# Fitting a minibinder to a Fusobacterium helix-turn-helix protein

A tryptophan flanked by two glycines sits in a strand of our target, the helix-turn-helix type 11 domain-containing protein from Fusobacterium. That strand and the helices around it form the site for a 69-residue minibinder with three strands and a helix of its own.

Target sequence: MLYEDFINSNIALNLKKKFRNNFFSGWGKGNNINEARHNAEKSYIKNKETNTEVIYLVSNNSETILSEINAKKKKNIEIIEKLKKLNITKQNSEKLIELFKNQEKVSCANLANYLNISERTANRLLLKLEENNLAISNLIKINRGRPKKIYTFSF

Starting binder: MREDFFLLIYYDGDRYRFGIRLTADDRGVTARFVEFPGPPSPEFERVRRFVRRELRRFERRVRRRLRRA

Predicted complex (target, then binder):
């Protein structure tokens, strides 16, 4: 639970984007602070050595560093499994991932039309995604004085 | 059920370290700073402030998710 929430938070990526140049971080998980510190140091070294935008989380029993490609594939599988737990079919899950990948900003109407569902159902789905840290909502001004709610994936 | 994370942040030219302890229960998650490098610079404080803001966003997101479950 906490592991997935942390991965989906994009906190490490947001830090990298904000302090873009010369920012490297290490993330460790442990049963106590000393184990977590040790694992975070291993993660930091790996991230620095690769000099990529790959995000590593190291634990005591798994020091396998996932490449950006491998982490992306594993993340998609985990996302599909989460969507299944939300009663979303595999077909709709794949469409949903593709929609958000192709459109950085998705409205409720866009989702409803893309999945061929009602806007009420699309809104409920988007709220579920946000609740599970799979989407983030923002208000934007389309016309002066009337904001519109849009969503982006947290993938 | 409780999980700890330790954040090690390296900033170019200098080594900056945060220790962050994450604790979780059925109500939410809490983040606390537990380790700092020596005397901070304005750049370090900017990073620290940004991390704190991101951690508070994370805490709120987890808490909201658990309430809806």
């Amino acid at each position: 639970m906490l592991y997935e929430d942390f991965i989906n938070s994009n906190i490490a990526l947001n830090l990298k984007k904000k302090f873009r140049n010369n920012f490297f971080s290490g993330w460790g998980k442990g049963n106590n602070i000393n184990e977590a510190r040790h694992n975070a140091e291993k993660s930091y070294i790996k991230n620095k050595e690769t000099n990529t935008e790959v995000i590593y989380l190291v634990s005591n029993n798994s020091e396998t560093i996932l490449s950006e490609i491998n982490a992306k594939k594993k993340k998609n599988i985990e996302i599909i499994e989460k969507l299944k737990k939300l009663n979303i079919t595999k077909q709709n899950s794949e469409k949903l991932i593709e929609l958000f990948k192709n459109q950085e900003k998705v409205s409720c109407a866009n989702l409803a039309n893309y999945l061929n569902i009602s806007e009420r159902t699309a809104n409920r789905l988007l709220l579920k995604l946000e609740e599970n840290n799979l989407a983030i909502s923002n208000l934007i001004k389309i016309n002066r004085g009337r904001p519109k709610k849009i969503y982006t994936f947290s993938f | 059920m409780r999980e700890d994370f330790f954040l090690l942040i390296y900033y170019d030219g200098d080594r900056y370290r945060f220790g962050i302890r994450l604790t979780a229960d059925d109500r939410g998650v809490t983040a606390r700073f537990v380790e700092f490098p020596g005397p901070p610079s304005p750049e370090f404080e900017r990073v620290r402030r940004f991390v704190r803001r991101e951690l508070r966003r994370f805490e709120r997101r987890v808490r909201r998710r658990l309430r809806r479950a």

Every structure and binding outcome here comes from computation, not from experiment.

At the start, the binder's first strand runs along the site, with its Leu7 against that tryptophan, the target's Trp27. The binder's helix lies across target residues including Asp5, Ile11, Leu15 and Phe19. Each design changes the binder and is compared with the working design, the best one so far.

## 1. Arginine 65 to leucine

Once arginine 65 is changed to leucine, the binder is predicted to grip the target about as tightly as the starting design does. Arg65, late in the binder's helix, forms a salt bridge with the target's Asp5. Leucine has no charge to offer and settles against the target's Leu2 instead. The pose shifts and other contacts come and go, so the salt bridge appears replaceable. The starting design remains the working design.

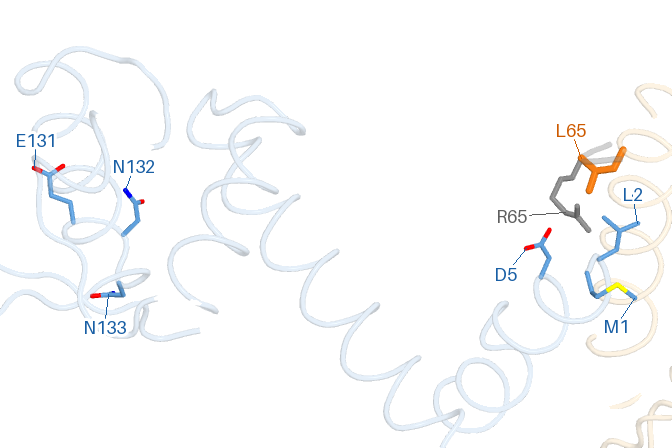
Arginine 65 to leucine near the target's Leu2 and Asp5, with the old side chain gray, the new one orange and target residues blue. These views use one predicted model apiece and draw its polar contacts as dashes; the text follows the consensus of the predictions, so the two can differ.

## 2. Arginine 15 to valine

With arginine 15 changed to valine, the binder is expected to bind more tightly. Neither side chain at this second-strand position makes steady contact with the target. Elsewhere, the binder's Asp4 gains contact with the target's Ile33 and a hydrogen bond to its backbone, while some contacts with the target's Leu2 and Leu15 disappear. Valine favors strands and may steady the binder's sheet, though the contacts do not establish a cause. Val15 joins the working design.

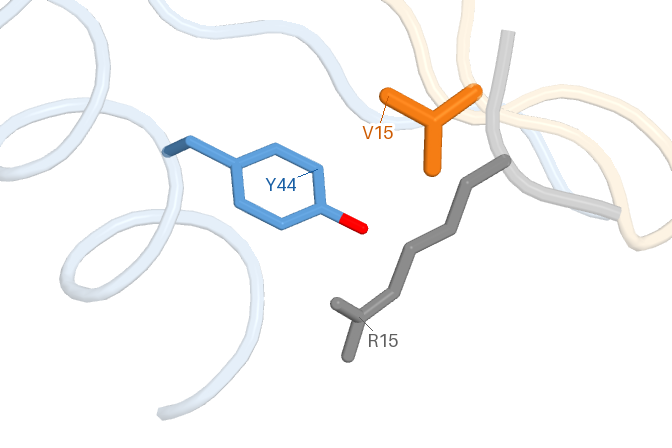
Arginine 15 to valine, shown with the target's Tyr44.

## 3. Phenylalanine 58 to arginine

Changing phenylalanine 58 to arginine leaves predicted binding essentially unchanged. From the binder's helix, Phe58 rests against the target's Asp5, Phe6 and Ile11. Arginine still reaches Phe6 and Ile11, and adds a salt bridge to Asp5 and hydrogen bonds to the backbone of Asp5 and Phe6. Its long stem and charged tip suit this mixed patch, but the cost of taking that charge out of water may offset the new bonds. Phe58 stays.

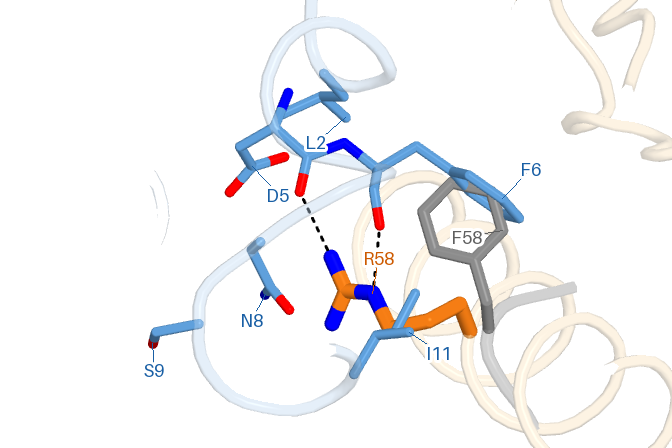
Phenylalanine 58 to arginine beside the target's Asp5, Phe6 and Ile11.

## 4. Aspartate 4 to phenylalanine

After aspartate 4 becomes phenylalanine, the modelled grip is about as tight as the working design's. Asp4, in the binder's first strand, pairs backbone to backbone with the target's Gly30 and touches Asn32 and Ile33. Phenylalanine keeps all of this and reaches Asn31, but its ring cannot make aspartate's hydrogen bond to the Ile33 backbone. The extra surface may roughly balance the lost bond. The change is set aside.

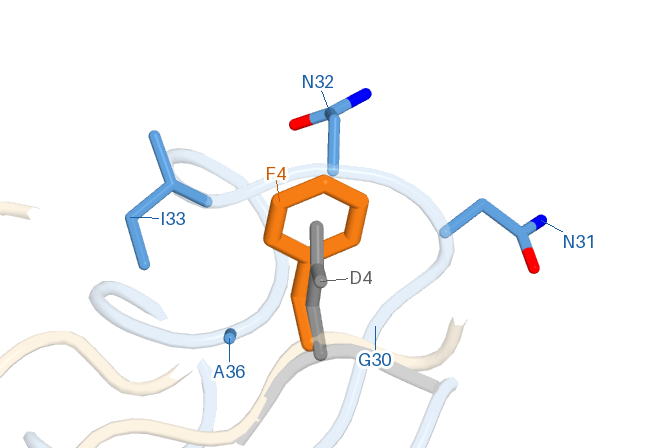
Aspartate 4 to phenylalanine beside the target's Gly30, Asn31, Asn32 and Ile33.

## 5. Glutamate 54 to glutamine

With glutamate 54 changed to glutamine, the binder is predicted to bind much like the working design. Both side chains extend from the binder's helix to touch the target's Ile11 and Asn14, and both hydrogen-bond to Asn14. An amide can partner an asparagine just as a carboxylate can, so the negative charge seems unnecessary. The working design keeps Glu54.

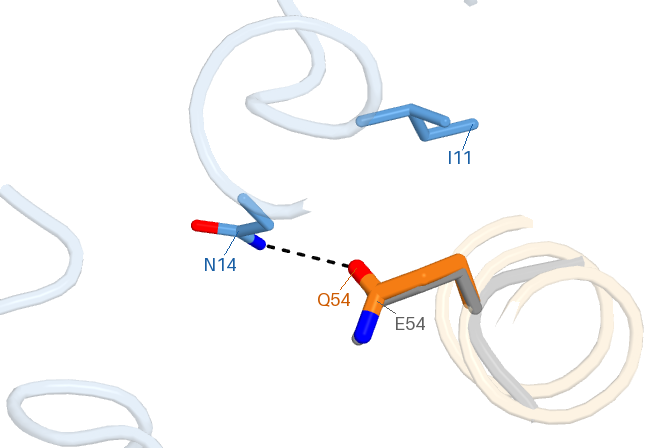
Glutamate 54 to glutamine beside the target's Ile11 and Asn14, with the old binder laid onto the new pose.

## 6. Tyrosine 10 to tryptophan

Changing tyrosine 10 to tryptophan makes little difference to computed binding. Tyr10, in the binder's first strand, lies against the target's Asn22, Phe24 and Tyr44 and forms a backbone hydrogen bond with Phe24. Tryptophan does the same. There is room for the larger ring, but it finds no new partner, and Tyr10 stays.

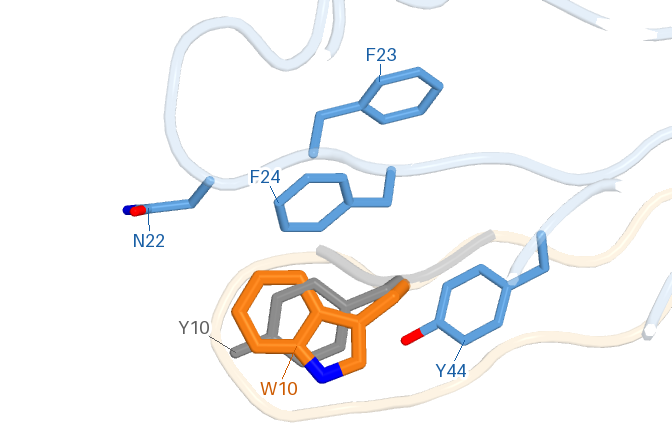
Tyrosine 10 to tryptophan among the target's Asn22, Phe24 and Tyr44.

## 7. Valine 34 to isoleucine

Once valine 34 becomes isoleucine, the binder is expected to hold the target about as firmly as before. This position in the binder's third strand touches the target's Ile33 with either residue. Both are branched, hydrophobic and comfortable in a strand, and the extra carbon brings no new contact. Val34 is retained.

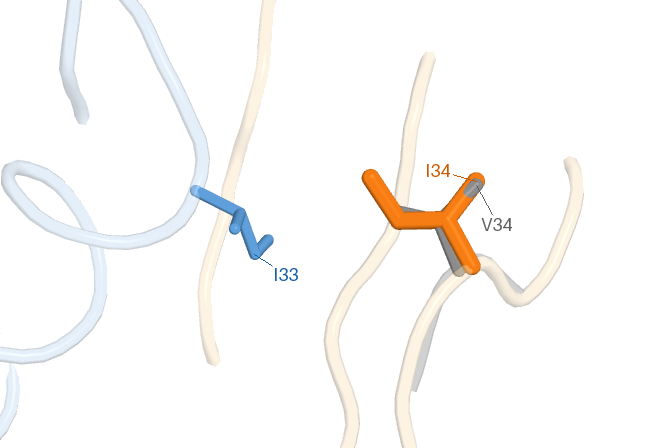
Valine 34 to isoleucine beside the target's Ile33, with the old binder laid onto the new pose.

## 8. Phenylalanine 5 to glutamine, tyrosine 10 to leucine, phenylalanine 58 to leucine

With phenylalanine 5 changed to glutamine, tyrosine 10 to leucine and phenylalanine 58 to leucine, the binder is predicted to bind more loosely. Phe5, in the first strand, nestles among the target's Tyr3, Phe6, Lys29 and Leu57, whereas glutamine touches only Leu2 and Lys29. The binder's Leu10 keeps the target's Tyr44 and reaches Glu41, but loses Asn22 and Phe24, backbone bond included. In the helix, Leu58 lets go of the target's Ile11.

The pose shifts, and the binder's Asp4 also loses its backbone bond to the target's Gly30. Removing these rings together seems to loosen the strand pairing at both ends, although no single change can be blamed. None is kept.

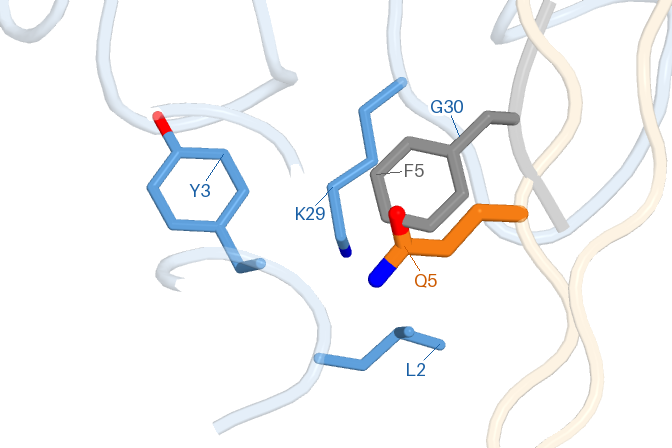
Phenylalanine 5 to glutamine near the target's Leu2, Tyr3 and Lys29, with the old binder laid onto the new pose.

## 9. Tyrosine 10 to isoleucine, valine 47 to leucine, glutamate 54 to leucine

Changing tyrosine 10 to isoleucine, valine 47 to leucine and glutamate 54 to leucine leaves predicted binding about where it was. The binder's Ile10 covers less of the target than tyrosine does, but keeps the Tyr44 contact and the backbone bond to Phe24. In the helix, Leu47 meets the target's Phe19 just as valine does. Leu54 gives up the hydrogen bond to the target's Asn14 and adds a hydrophobic contact with Leu15.

In this combination, neither the ring at 10 nor the hydrogen bond at 54 appears essential. The working design stays as it is.

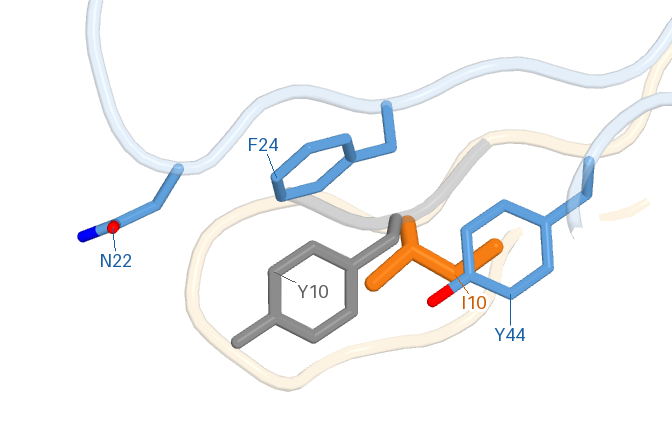
Tyrosine 10 to isoleucine beside the target's Asn22, Phe24 and Tyr44.

## 10. Aspartate 4 to threonine

Once aspartate 4 becomes threonine, the predicted grip is about the same as the working design's. Threonine loses the hydrogen bond to the backbone of the target's Ile33, but still pairs with Gly30 and touches Asn32 and Ile33. Aspartate, phenylalanine and threonine all fare alike, which suggests this position contributes mainly through its backbone. Asp4 stays.

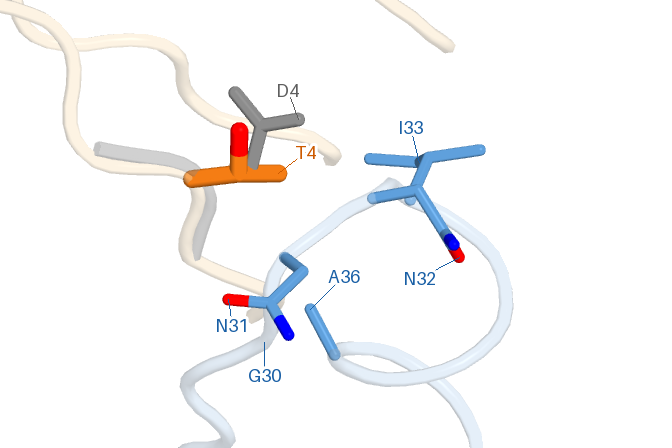
Aspartate 4 to threonine beside the target's Gly30, Asn32 and Ile33.

## 11. Phenylalanine 33 to leucine

With phenylalanine 33 changed to leucine, the binder is predicted to bind more tightly. Neither residue at this position in its third strand steadily touches the target, and no contacts change elsewhere. The smaller side chain may fit better within the binder's own fold, but the interface offers no explanation. Leu33 is carried forward alongside Val15.

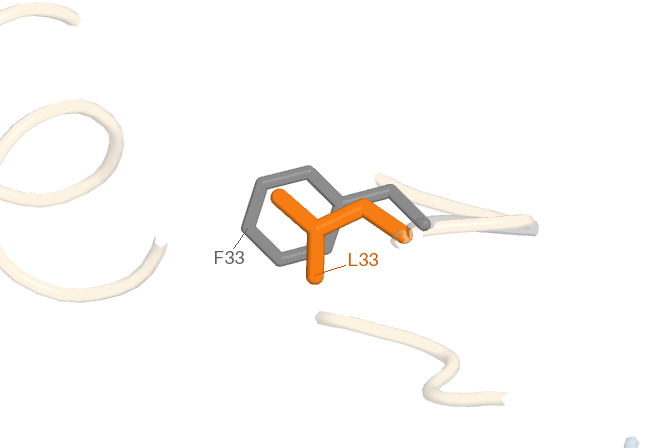
Phenylalanine 33 to leucine, with the old binder laid onto the new pose and no target residue close enough to draw.

## 12. Phenylalanine 5 to tyrosine, leucine 7 to valine, glutamate 45 to arginine

Changing phenylalanine 5 to tyrosine, leucine 7 to valine and glutamate 45 to arginine strengthens predicted binding. The binder's Tyr5 keeps a ring against the target's Phe6, Lys29 and Leu57, though it no longer touches Tyr3. Val7 meets the target's Trp27 as leucine did, with a shorter side chain well suited to a strand. Position 45, in the helix, has no steady target contact before or after.

Nearby, the binder's Glu3 trades a salt bridge with the target's Lys29 for contact with Tyr3 and a hydrogen bond to its backbone. The first strand may be seated better, but the credit cannot be divided among the changes. All three enter the working design.

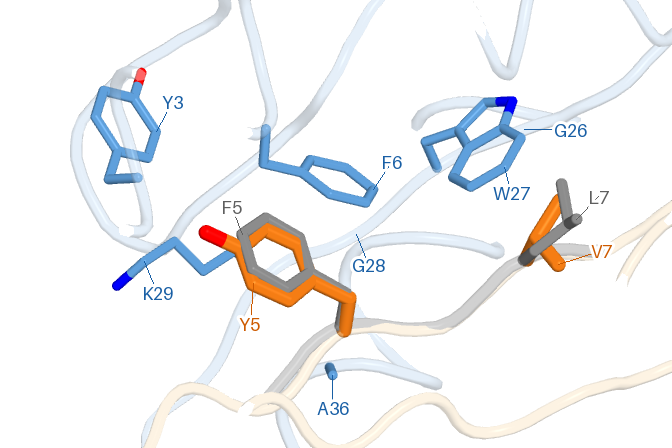
Phenylalanine 5 to tyrosine and leucine 7 to valine near the target's Tyr3, Phe6, Trp27 and Lys29.

## 13. Leucine 8 to isoleucine

After leucine 8 becomes isoleucine, the binder is expected to grip about as tightly as the working design. Both versions of this first-strand residue pair through the backbone with the target's Gly26 and lean on Ala40, Glu41 and Tyr44 in a target helix. That surface seems indifferent to where the side chain branches. Leu8 stays.

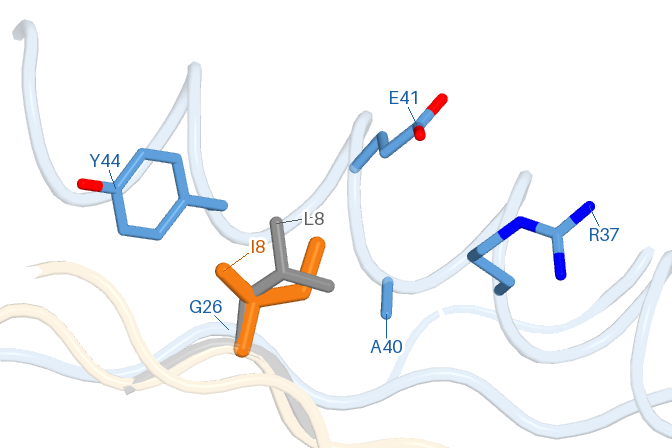
Leucine 8 to isoleucine beside the target's Gly26, Ala40, Glu41 and Tyr44.

## 14. Tyrosine 5 to leucine, valine 7 to phenylalanine, tyrosine 11 to leucine

With tyrosine 5 changed to leucine, valine 7 to phenylalanine and tyrosine 11 to leucine, the binder is predicted to bind far more loosely. All three lie on one face of its first strand. Leu5 keeps the target's Phe6 and Lys29 but falls short of Leu57, and Leu11 keeps Phe19 but loses Phe23. Phe7 touches the target's Leu15 as well as Trp27. The binder's Glu3 also returns to Lys29, losing its bond to the Tyr3 backbone.

A plausible reading is that the leucines leave gaps while the new ring crowds the middle, though their effects cannot be separated. The changes are dropped.

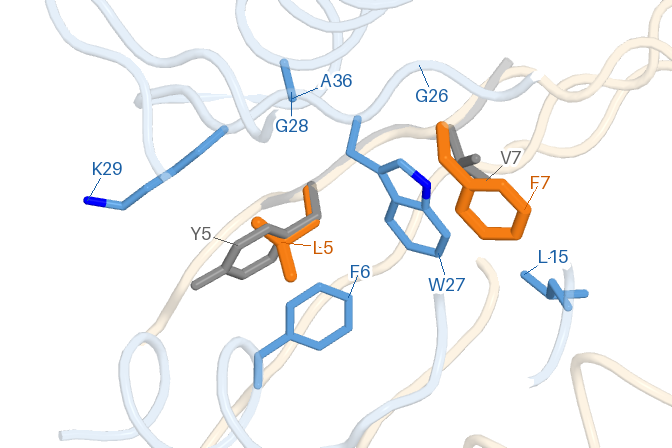
Tyrosine 5 to leucine and valine 7 to phenylalanine near the target's Phe6, Leu15, Trp27 and Lys29.

## 15. Phenylalanine 36 to glutamate

Changing phenylalanine 36 to glutamate leaves modelled binding much as it was. Phe36, in a binder loop, only grazes the target's Arg37, while glutamate forms a salt bridge with it. The charges match, but water competes for both partners at the edge of an interface, which may explain why nothing is gained. Phe36 remains.

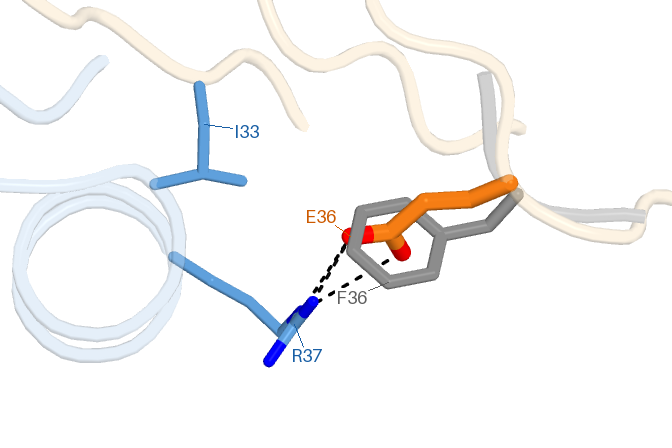
Phenylalanine 36 to glutamate near the target's Ile33 and Arg37.

## 16. Leucine 8 to tyrosine, tyrosine 10 to asparagine, leucine 22 to methionine

Once leucine 8 becomes tyrosine, tyrosine 10 becomes asparagine and leucine 22 becomes methionine, the predicted grip roughly matches the working design's. The binder's Tyr8 keeps leucine's contacts and extends to the target's Arg37. Asn10 loses the target's Asn22, but stays against Phe24 and Tyr44 and hydrogen-bonds to Tyr44. In the second strand, Met22 touches the target's Phe6 as leucine does.

The backbone bonds to the target's Gly26 and Phe24 both survive, which may be why such different side chains are tolerated. None of the changes is adopted.

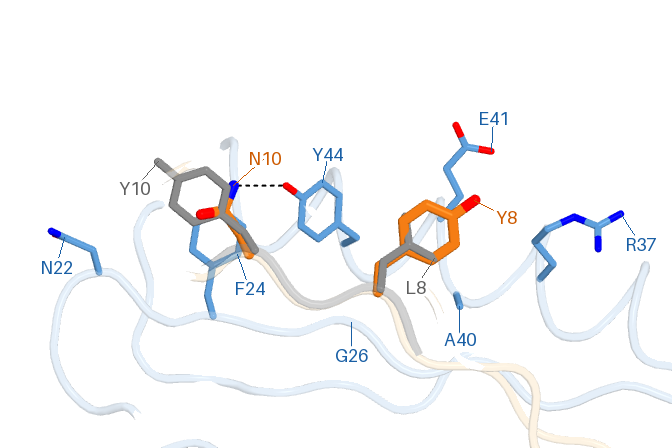
Leucine 8 to tyrosine and tyrosine 10 to asparagine near the target's Phe24, Arg37 and Tyr44, with the old binder laid onto the new pose.

## 17. Arginine 21 to phenylalanine

With arginine 21 changed to phenylalanine, the binder is expected to bind far more loosely. Arg21, in its second strand, just brushes the target's Ile33, and phenylalanine makes fuller contact there. That looks like a good hydrophobic match. However, the binder's Met1 and Glu3 lose the target's Leu2, and Glu3 loses its bond to the Tyr3 backbone, even as the binder's Tyr5 picks up both target residues. The ring may disturb how the start of the first strand sits, though these shifts do not clearly account for so large a drop. Arg21 stays.

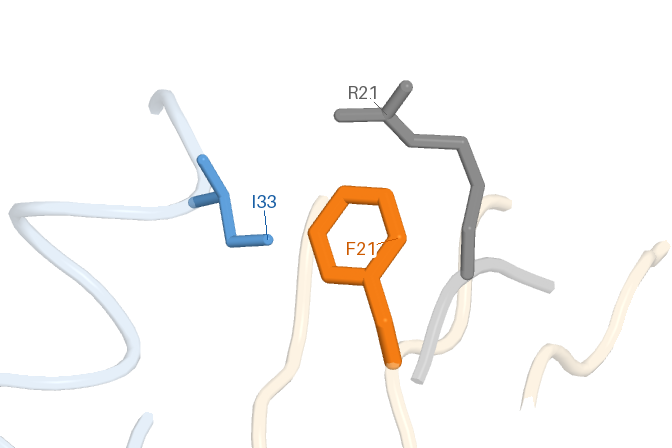
Arginine 21 to phenylalanine beside the target's Ile33.

## What this target wants from a binder

The best overall is design 12, with a confidently modelled interface and far stronger predicted binding than the start. It carries phenylalanine 5 to tyrosine, leucine 7 to valine, arginine 15 to valine, phenylalanine 33 to leucine and glutamate 45 to arginine.

Final binder: MREDYFVLIYYDGDVYRFGIRLTADDRGVTARLVEFPGPPSPEFRRVRRFVRRELRRFERRVRRRLRRA

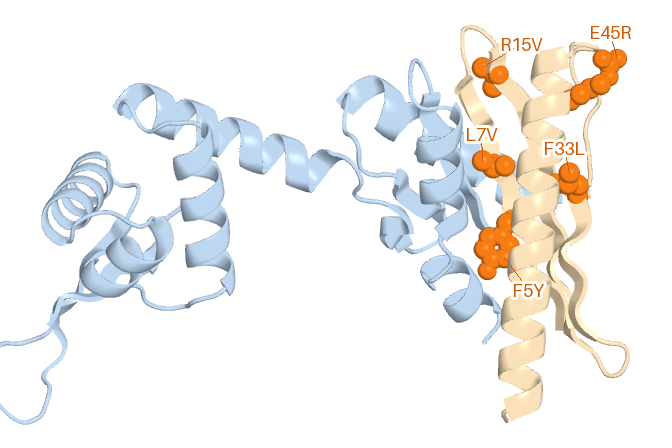
The final complex, with the target pale blue, the binder pale orange and the side chains that differ from the start as orange spheres.

The predictions favor a binder strand that pairs with the target's own. Binder positions 4, 6, 8, 10 and 12 make backbone hydrogen bonds to the target's Gly30, Gly28, Gly26, Phe24 and Asn22, respectively. Positions 4, 8 and 10 accept varied side chains in the designs that keep this pairing. The binder's Phe6, never varied, sits against the target's Ile33, Ala36, Arg37 and Ala40.

The strand's other face seems more selective. The favored arrangement has an aromatic ring at 5 reaching the target's Phe6 and Leu57, a compact hydrophobic residue at 7 against Trp27, and tyrosine at 11 against Phe19 and Phe23. The evidence here comes from grouped changes, so it supports the set more than any one member.

The binder's helix covers the target's Leu15 and Phe19 with Phe50, helped at Phe19 by a hydrophobic residue at 47. Positions 54, 58 and 65 tolerate both charged and hydrophobic side chains, and new salt bridges from 58 or loop position 36 bring no predicted gain. Positions off the interface deserve attention too, since valine at 15 and leucine at 33 each improve predicted binding without steady target contact.

The predictions argue against removing the rings at 5, 10 and 58 together, against pairing a bulky residue at 7 with leucines at 5 and 11, and against phenylalanine at 21.